The binder covers a patch of β-strands and loops on the single-stranded DNA-binding protein from Ruoffia, along with a helical stretch near that target's C-terminus. The strands and loops mix exposed aromatic and aliphatic side chains with basic ones, while the helical stretch offers a hydrophobic face beside acidic residues. The binder is a helical minibinder of 81 residues.

Target sequence: MNKAMYVGRIVRDVKRNKVGQNGRVVNNVIAINHYQKDANGERRADFIPFVAWNHLADLLHNYTAKGQQIAITGKMQSRKYTDSDNNDRYVIECLVEELTLLQSRDSDDSKQKQTDNNQVEQTQSADIQIDEESIRAVMN

Starting binder sequence: DEAEVAYLLSLVRRMSSAELAAFIDALSDRFPGDQEIQRNLNYALAFLLPAEDDPGNAARNRQETYGVFASIFRRVERLRQ

All structures and binding effects here are computed, not measured, and may be mistaken. Each candidate makes replacements in the template, meaning the best design so far.

## Candidate 1

With N42P/L45M, is binding to the target tightened or loosened?

Result: Greatly loosened, by prediction. In the template, Asn42 hydrogen-bonds to target Arg12 and the Asn28 backbone, and binder Leu45 rests against the same arginine. The candidate has no reliable bound structure. Proline probably removes those bonds and distorts helix 3, though methionine may contribute.

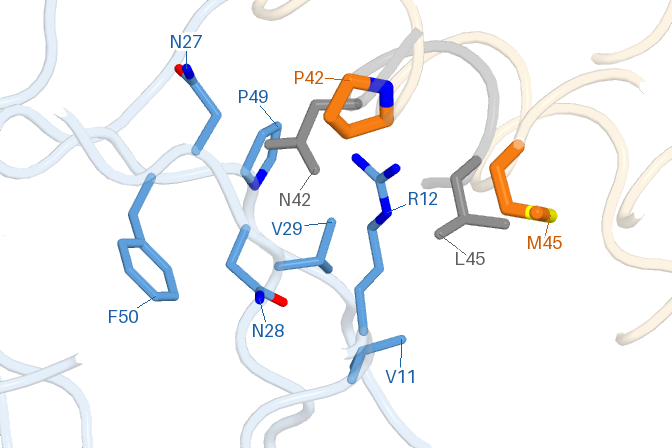
N42P/L45M overlaid on the template's pose near target Arg12 and Asn28, with old side chains gray, new ones orange and target residues blue. These views use one predicted model apiece and draw its polar contacts as dashes; the text counts only contacts that most of the models share.

## Candidate 2

Is the L27P/D53S variant predicted to bind the target more strongly?

Result: No, it appears to bind far more weakly. Binder Leu27 ordinarily meets target Val138, and binder Asp53 forms a salt bridge with target Arg44. No convincing placement emerges, plausibly because proline disrupts helix 2 and serine lacks the charge.

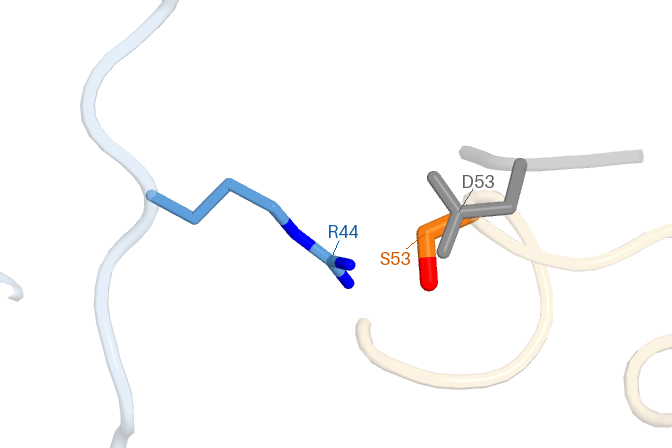
D53S overlaid on the template's pose beside target Arg44.

## Candidate 3

Would S28E/Q35T/R74Q be a step backward for this binder?

Result: Yes, predicted binding worsens. The original side chains hydrogen-bond, respectively, to the target's Arg12, its Asn27, and its backbone at Thr82 and Asp83. Changing their reach may spoil these bonds, but the new contacts are uncertain.

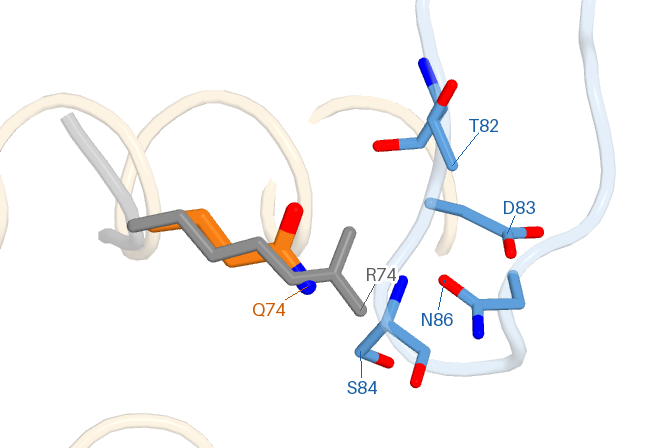
R74Q near target Thr82, Asp83 and Ser84.

## Candidate 4

Does A26S/D29E tighten or loosen binding to the target?

Result: It probably loosens it, going by the prediction. Binder Ala26 only grazes target Met139, whereas binder Asp29 pairs with target Lys15. Glutamate keeps the charge, and without a dependable pose the contacts offer no clear explanation.

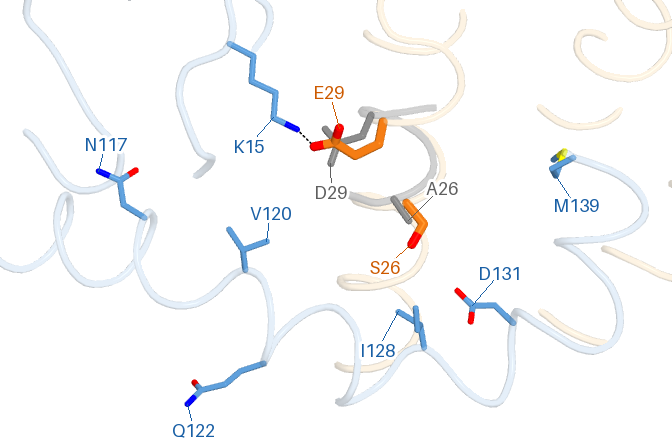
A26S/D29E near target Lys15 and Met139.

## Candidate 5

Is the L9F/R39K variant expected to bind more strongly?

Result: No, it is expected to bind much more weakly. Binder Leu9 is peripheral, but binder Arg39 lies against target Arg79 and forms a salt bridge with target Glu93. The candidate cannot be placed reliably. Lysine may miss arginine's flat, multiply bonding tip, or phenylalanine may disturb the binder's fold.

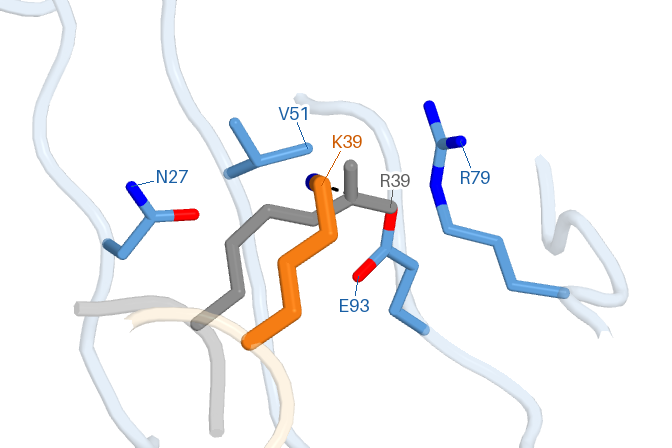
R39K beside target Arg79 and Glu93.

## Candidate 6

Would L11E/R39Q/N42Q set this binder back?

Result: Yes, modelled binding worsens sharply. Binder Leu11 sits against target Glu133, so glutamate there could be repelled. The glutamines remove the charge at binder position 39 and lengthen the hydrogen-bonding side chain at 42. With the pose unresolved, any of these could be responsible.

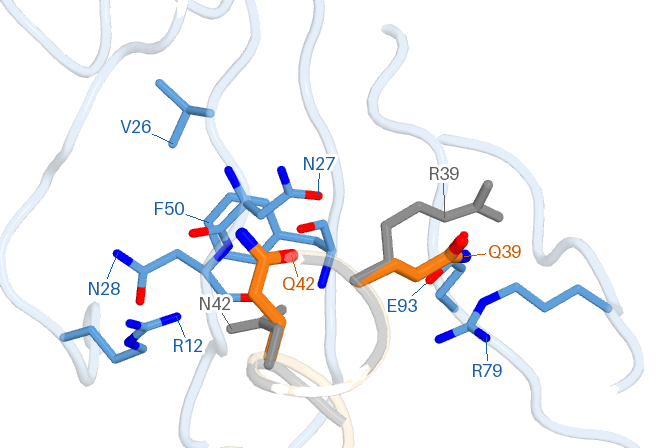
R39Q/N42Q overlaid on the template's pose near target Arg12, Arg79 and Glu93.

## Candidate 7

With A18R/N42S/R80N, is binding tightened or loosened?

Result: Greatly tightened, by prediction, and this becomes the template. Binder Arg18 reaches target Ile128, where alanine had no lasting contact. The smaller Ser42 keeps the hydrogen bond to target Arg12 while touching less of the neighboring strand, and binder Asn80 bonds to the backbone of target Asn140, a residue that arginine had leaned on. The binder shifts, losing its Asp25 salt bridge to target Arg12, so the gain may reflect a better overall fit.

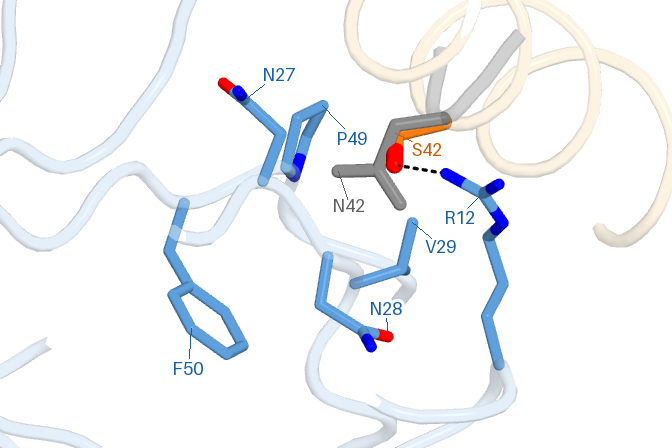
N42S among target Arg12, Asn27, Asn28 and Val29.

## Candidate 8

Is the F31V/Q38Y variant predicted to bind more strongly?

Result: No, it appears far weaker. In this template, Gln38 hydrogen-bonds to target Arg12, and binder Phe31 brushes target Val138 and Met139. No trustworthy complex emerges. Tyrosine may crowd a polar site, and valine may support the binder's loop less well.

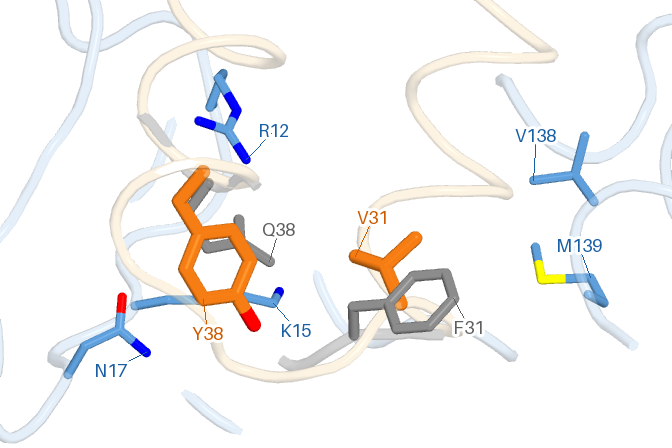
F31V/Q38Y overlaid on the template's pose near target Arg12, Val138 and Met139.

## Candidate 9

Would E19K/A26G be a step backward?

Result: Yes, computed binding worsens. Binder Lys19 gains a salt bridge with target Asp127, but the binder loses Leu27's contact with target Val138 and Arg30's bond to the target's Met139 backbone. Gly26 makes no lasting contact and may loosen helix 2, outweighing the new charge pair.

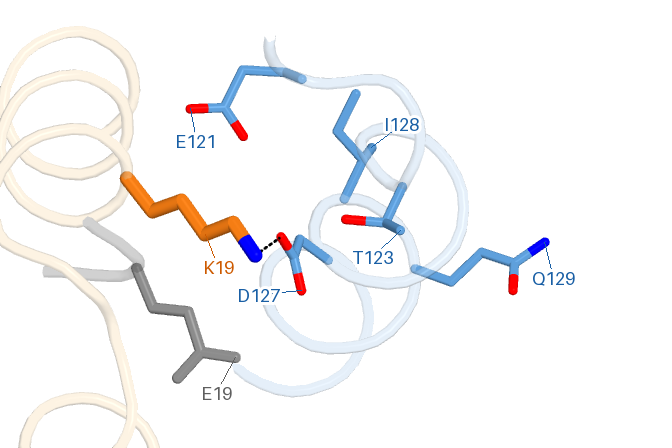
E19K near target Asp127, Ile128 and Gln129.

## Candidate 10

With R18A/S42N, is the hold on the target tightened or loosened?

Result: Much loosened, as modelled. Binder Ala18 gives up target Ile128, while binder Asn42 still bonds to target Arg12. Only R80N remains from candidate 7, suggesting that the earlier gain depends on the binder's Arg18, Ser42 or both.

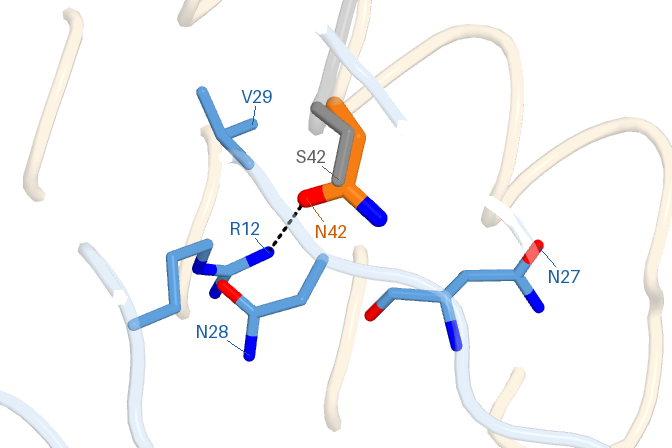
S42N beside target Arg12, Asn28 and Val29.

## Candidate 11

Is R18V/S42G/L49I predicted to strengthen binding?

Result: No, binding appears far weaker. The replaced residues contact target Ile128, Arg12 and Phe47, respectively, and the new arrangement is uncertain. Glycine lacks serine's hydroxyl, and all three newcomers favor helices less than their predecessors, which may compound the loss.

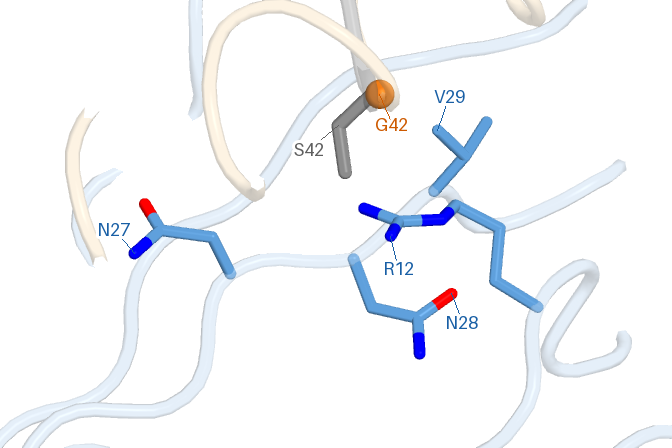
S42G overlaid on the template's pose near target Arg12 and Asn28.

## Candidate 12

Would L8M/R39H be a step backward for this binder?

Result: Yes, a large one in predicted binding. Binder Leu8 normally nestles against target Ala137 and Val138, and binder Arg39 against target Asn27 and Arg79. The candidate has no well-defined placement. Histidine, shorter and mostly neutral, may substitute poorly for arginine, though its effect is not isolated.

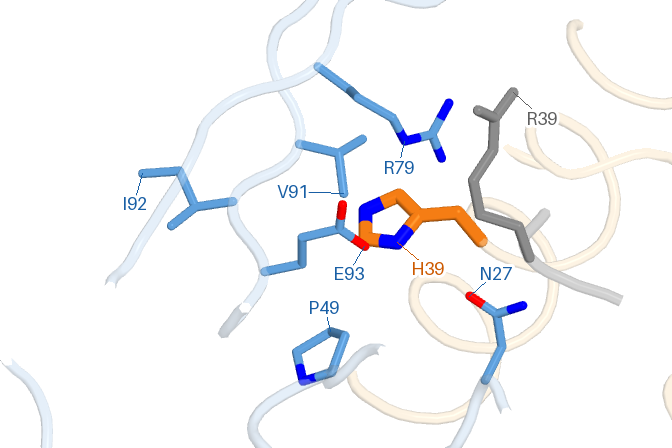
R39H near target Asn27, Arg79 and Glu93.

## Candidate 13

With F23R/L45V, is binding tightened or loosened?

Result: Severely loosened, the prediction suggests. Binder Phe23 covers target Val138, and binder Leu45 meets target Val11 and Arg12. The new pose is unreliable, but a charge at a hydrophobic contact and a shorter, β-branched side chain in helix 3 are both plausible costs.

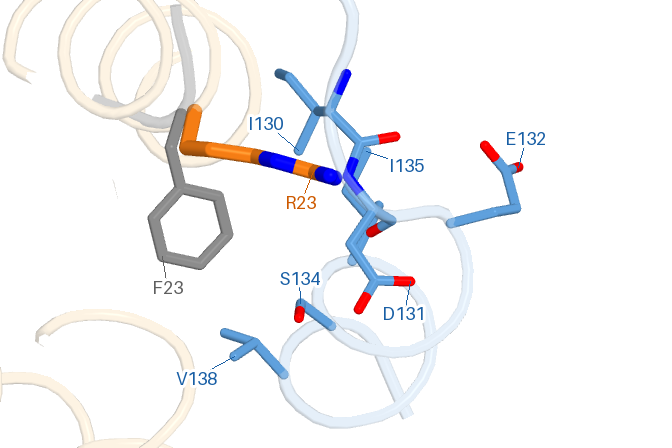
F23R overlaid on the template's pose near target Ile135 and Val138.

## Candidate 14

Is the L8R/A26L variant predicted to bind more strongly?

Result: Yes, it appears to, and it becomes the template. Binder Arg8 keeps leucine's contact with target Val138 and adds a hydrogen bond to the target's Ala137 backbone. Binder Leu26 reaches target Ile135, whereas alanine only skimmed target Met139. Either could improve the grip on the target's helical stretch, despite contacts lost by binder Ala22 and Leu27.

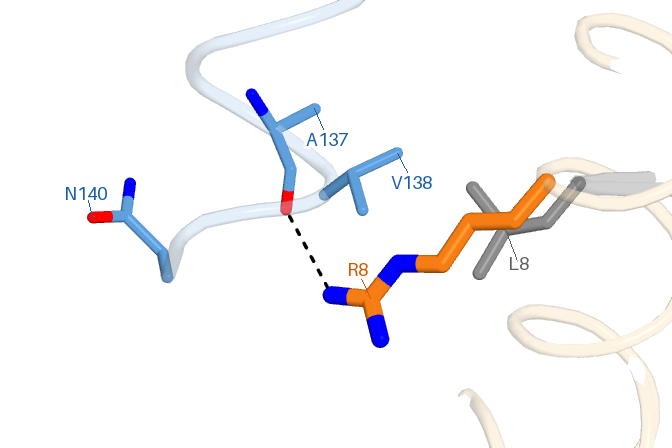
L8R beside target Ala137, Val138 and Asn140.

## Candidate 15

Would Q35K/L49H move this binder backward?

Result: Yes, predicted binding worsens greatly. Binder Lys35 retains glutamine's contacts with target Asn17 and Val19 but loses target Val25. Binder His49 touches target Phe47, as leucine did. These modest changes hardly explain the drop, though added charge near a basic surface or polarity against an aromatic ring may matter.

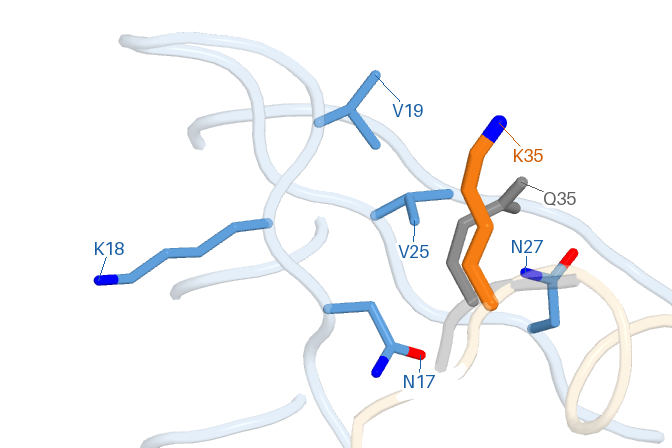
Q35K near target Asn17, Val19 and Val25.

## Candidate 16

With P50A/V76I, is binding to the target tightened or loosened?

Result: Tightened, by prediction, and both replacements enter the template. Binder Ala50, like proline, scarcely reaches target Phe47, and binder Ile76 loses valine's faint contacts. Removing proline may instead relax helix 3. The binder shifts: its Asp25 pairs with target Arg12 again, and its Gln35 bonds to target Asn27 and meets target Trp53.

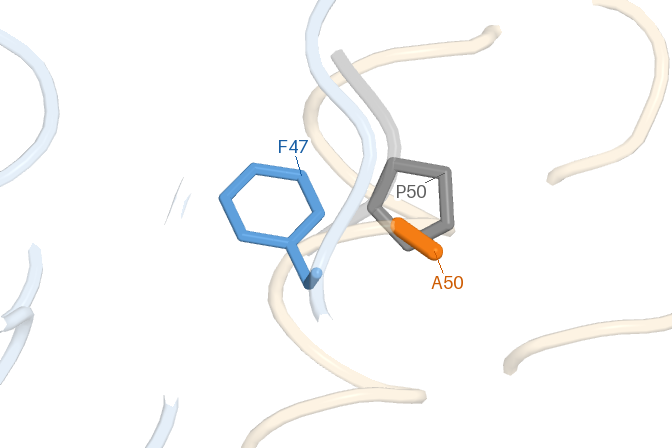
P50A beside target Phe47.

## Candidate 17

Is the L49A/E64D variant expected to bind more strongly?

Result: Yes, stronger binding is predicted, making this the template. Binder Ala49 keeps contact with target Phe47 but not Val11, and binder Asp64 loses glutamate's salt bridge to target Arg89. Those losses do not explain a gain. However, binder Ala50 now settles against target Phe47, so a smaller neighbor may let the helix approach the ring.

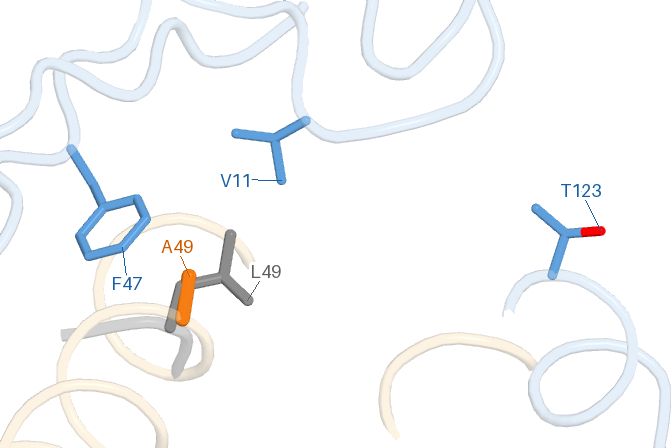
L49A near target Val11 and Phe47.

## Candidate 18

Would A50S/D53N be a step backward?

Result: No, the prediction is more like standing still, and the template stays. Binder Ser50 touches target Phe47 less than alanine does. Binder Asn53 preserves aspartate's packing against target Arg44, Ala45 and Phe47 and its bond to the Ala45 backbone, suggesting that shape matters more than charge here.

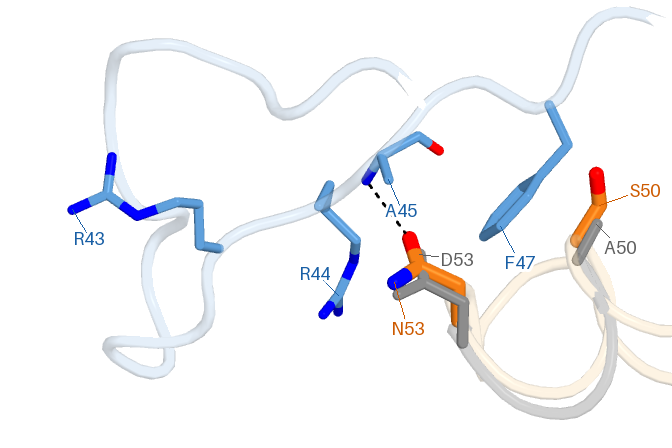
A50S/D53N beside target Arg44, Ala45 and Phe47.

## Candidate 19

With S28M/P32S/R39K, is binding tightened or loosened?

Result: Greatly loosened, as computed. Binder Met28 trades serine's hydrogen bond to target Arg12 for simple packing. Binder Ser32 touches target Asn17 more closely than proline does but may make the loop floppier. Binder Lys39 keeps the salt bridge to target Glu93, so the drop cannot simply be assigned to losing arginine.

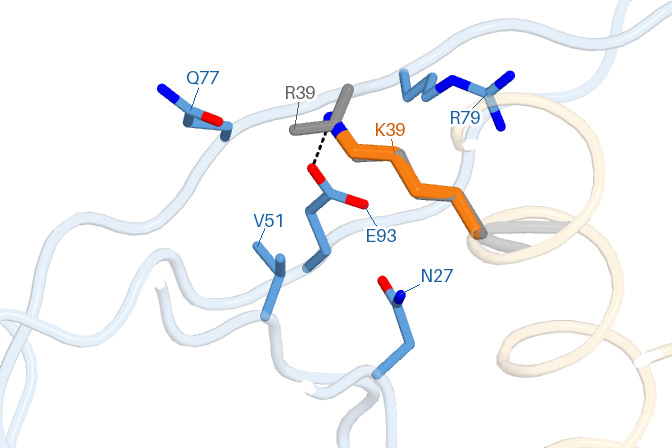
R39K near target Gln77, Arg79 and Glu93.

## What this target favors

The best design is candidate 17, which carries L8R/A18R/A26L/N42S/L49A/P50A/E64D/V76I/R80N and is predicted to bind far better than the starting binder.

Final sequence: DEAEVAYRLSLVRRMSSRELAAFIDLLSDRFPGDQEIQRNLSYALAFLAAAEDDPGNAARNRQDTYGVFASIFRRIERLNQ

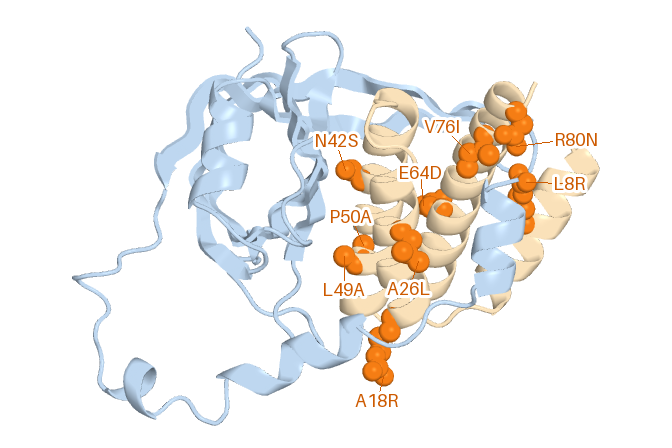
The whole final complex, with the target pale blue, the binder pale orange and side chains that differ from the start as orange spheres.

The predictions favor an unbroken helix 3 across the target's strands. Small side chains suit binder positions 42, 49 and 50: serine at the first and alanines facing target Phe47. Binder Tyr43, Leu45 and Ala46 cover the hydrophobic patch that includes target Val29, Pro49 and Val91. Against the target's C-terminal stretch, the favored design places hydrophobic Phe23, Leu26 and Leu27, flanked by its long Arg8 and Arg18.

Polar partners complete the modelled interface. Binder Asp25 and Ser28 engage target Arg12, while binder Asp29, Gln35 and Arg39 meet target Lys15, Asn27 and Glu93, respectively. Target backbone bonds come from binder Arg74 and from either aspartate or asparagine at binder position 53.

The predictions disfavor candidates that put proline or glycine into helices, place a charge at binder position 23, or replace binder Ser28, Gln35, Arg39 or Leu45. Because the replacements come in groups, these preferences are inferences about combinations rather than rules for single residues.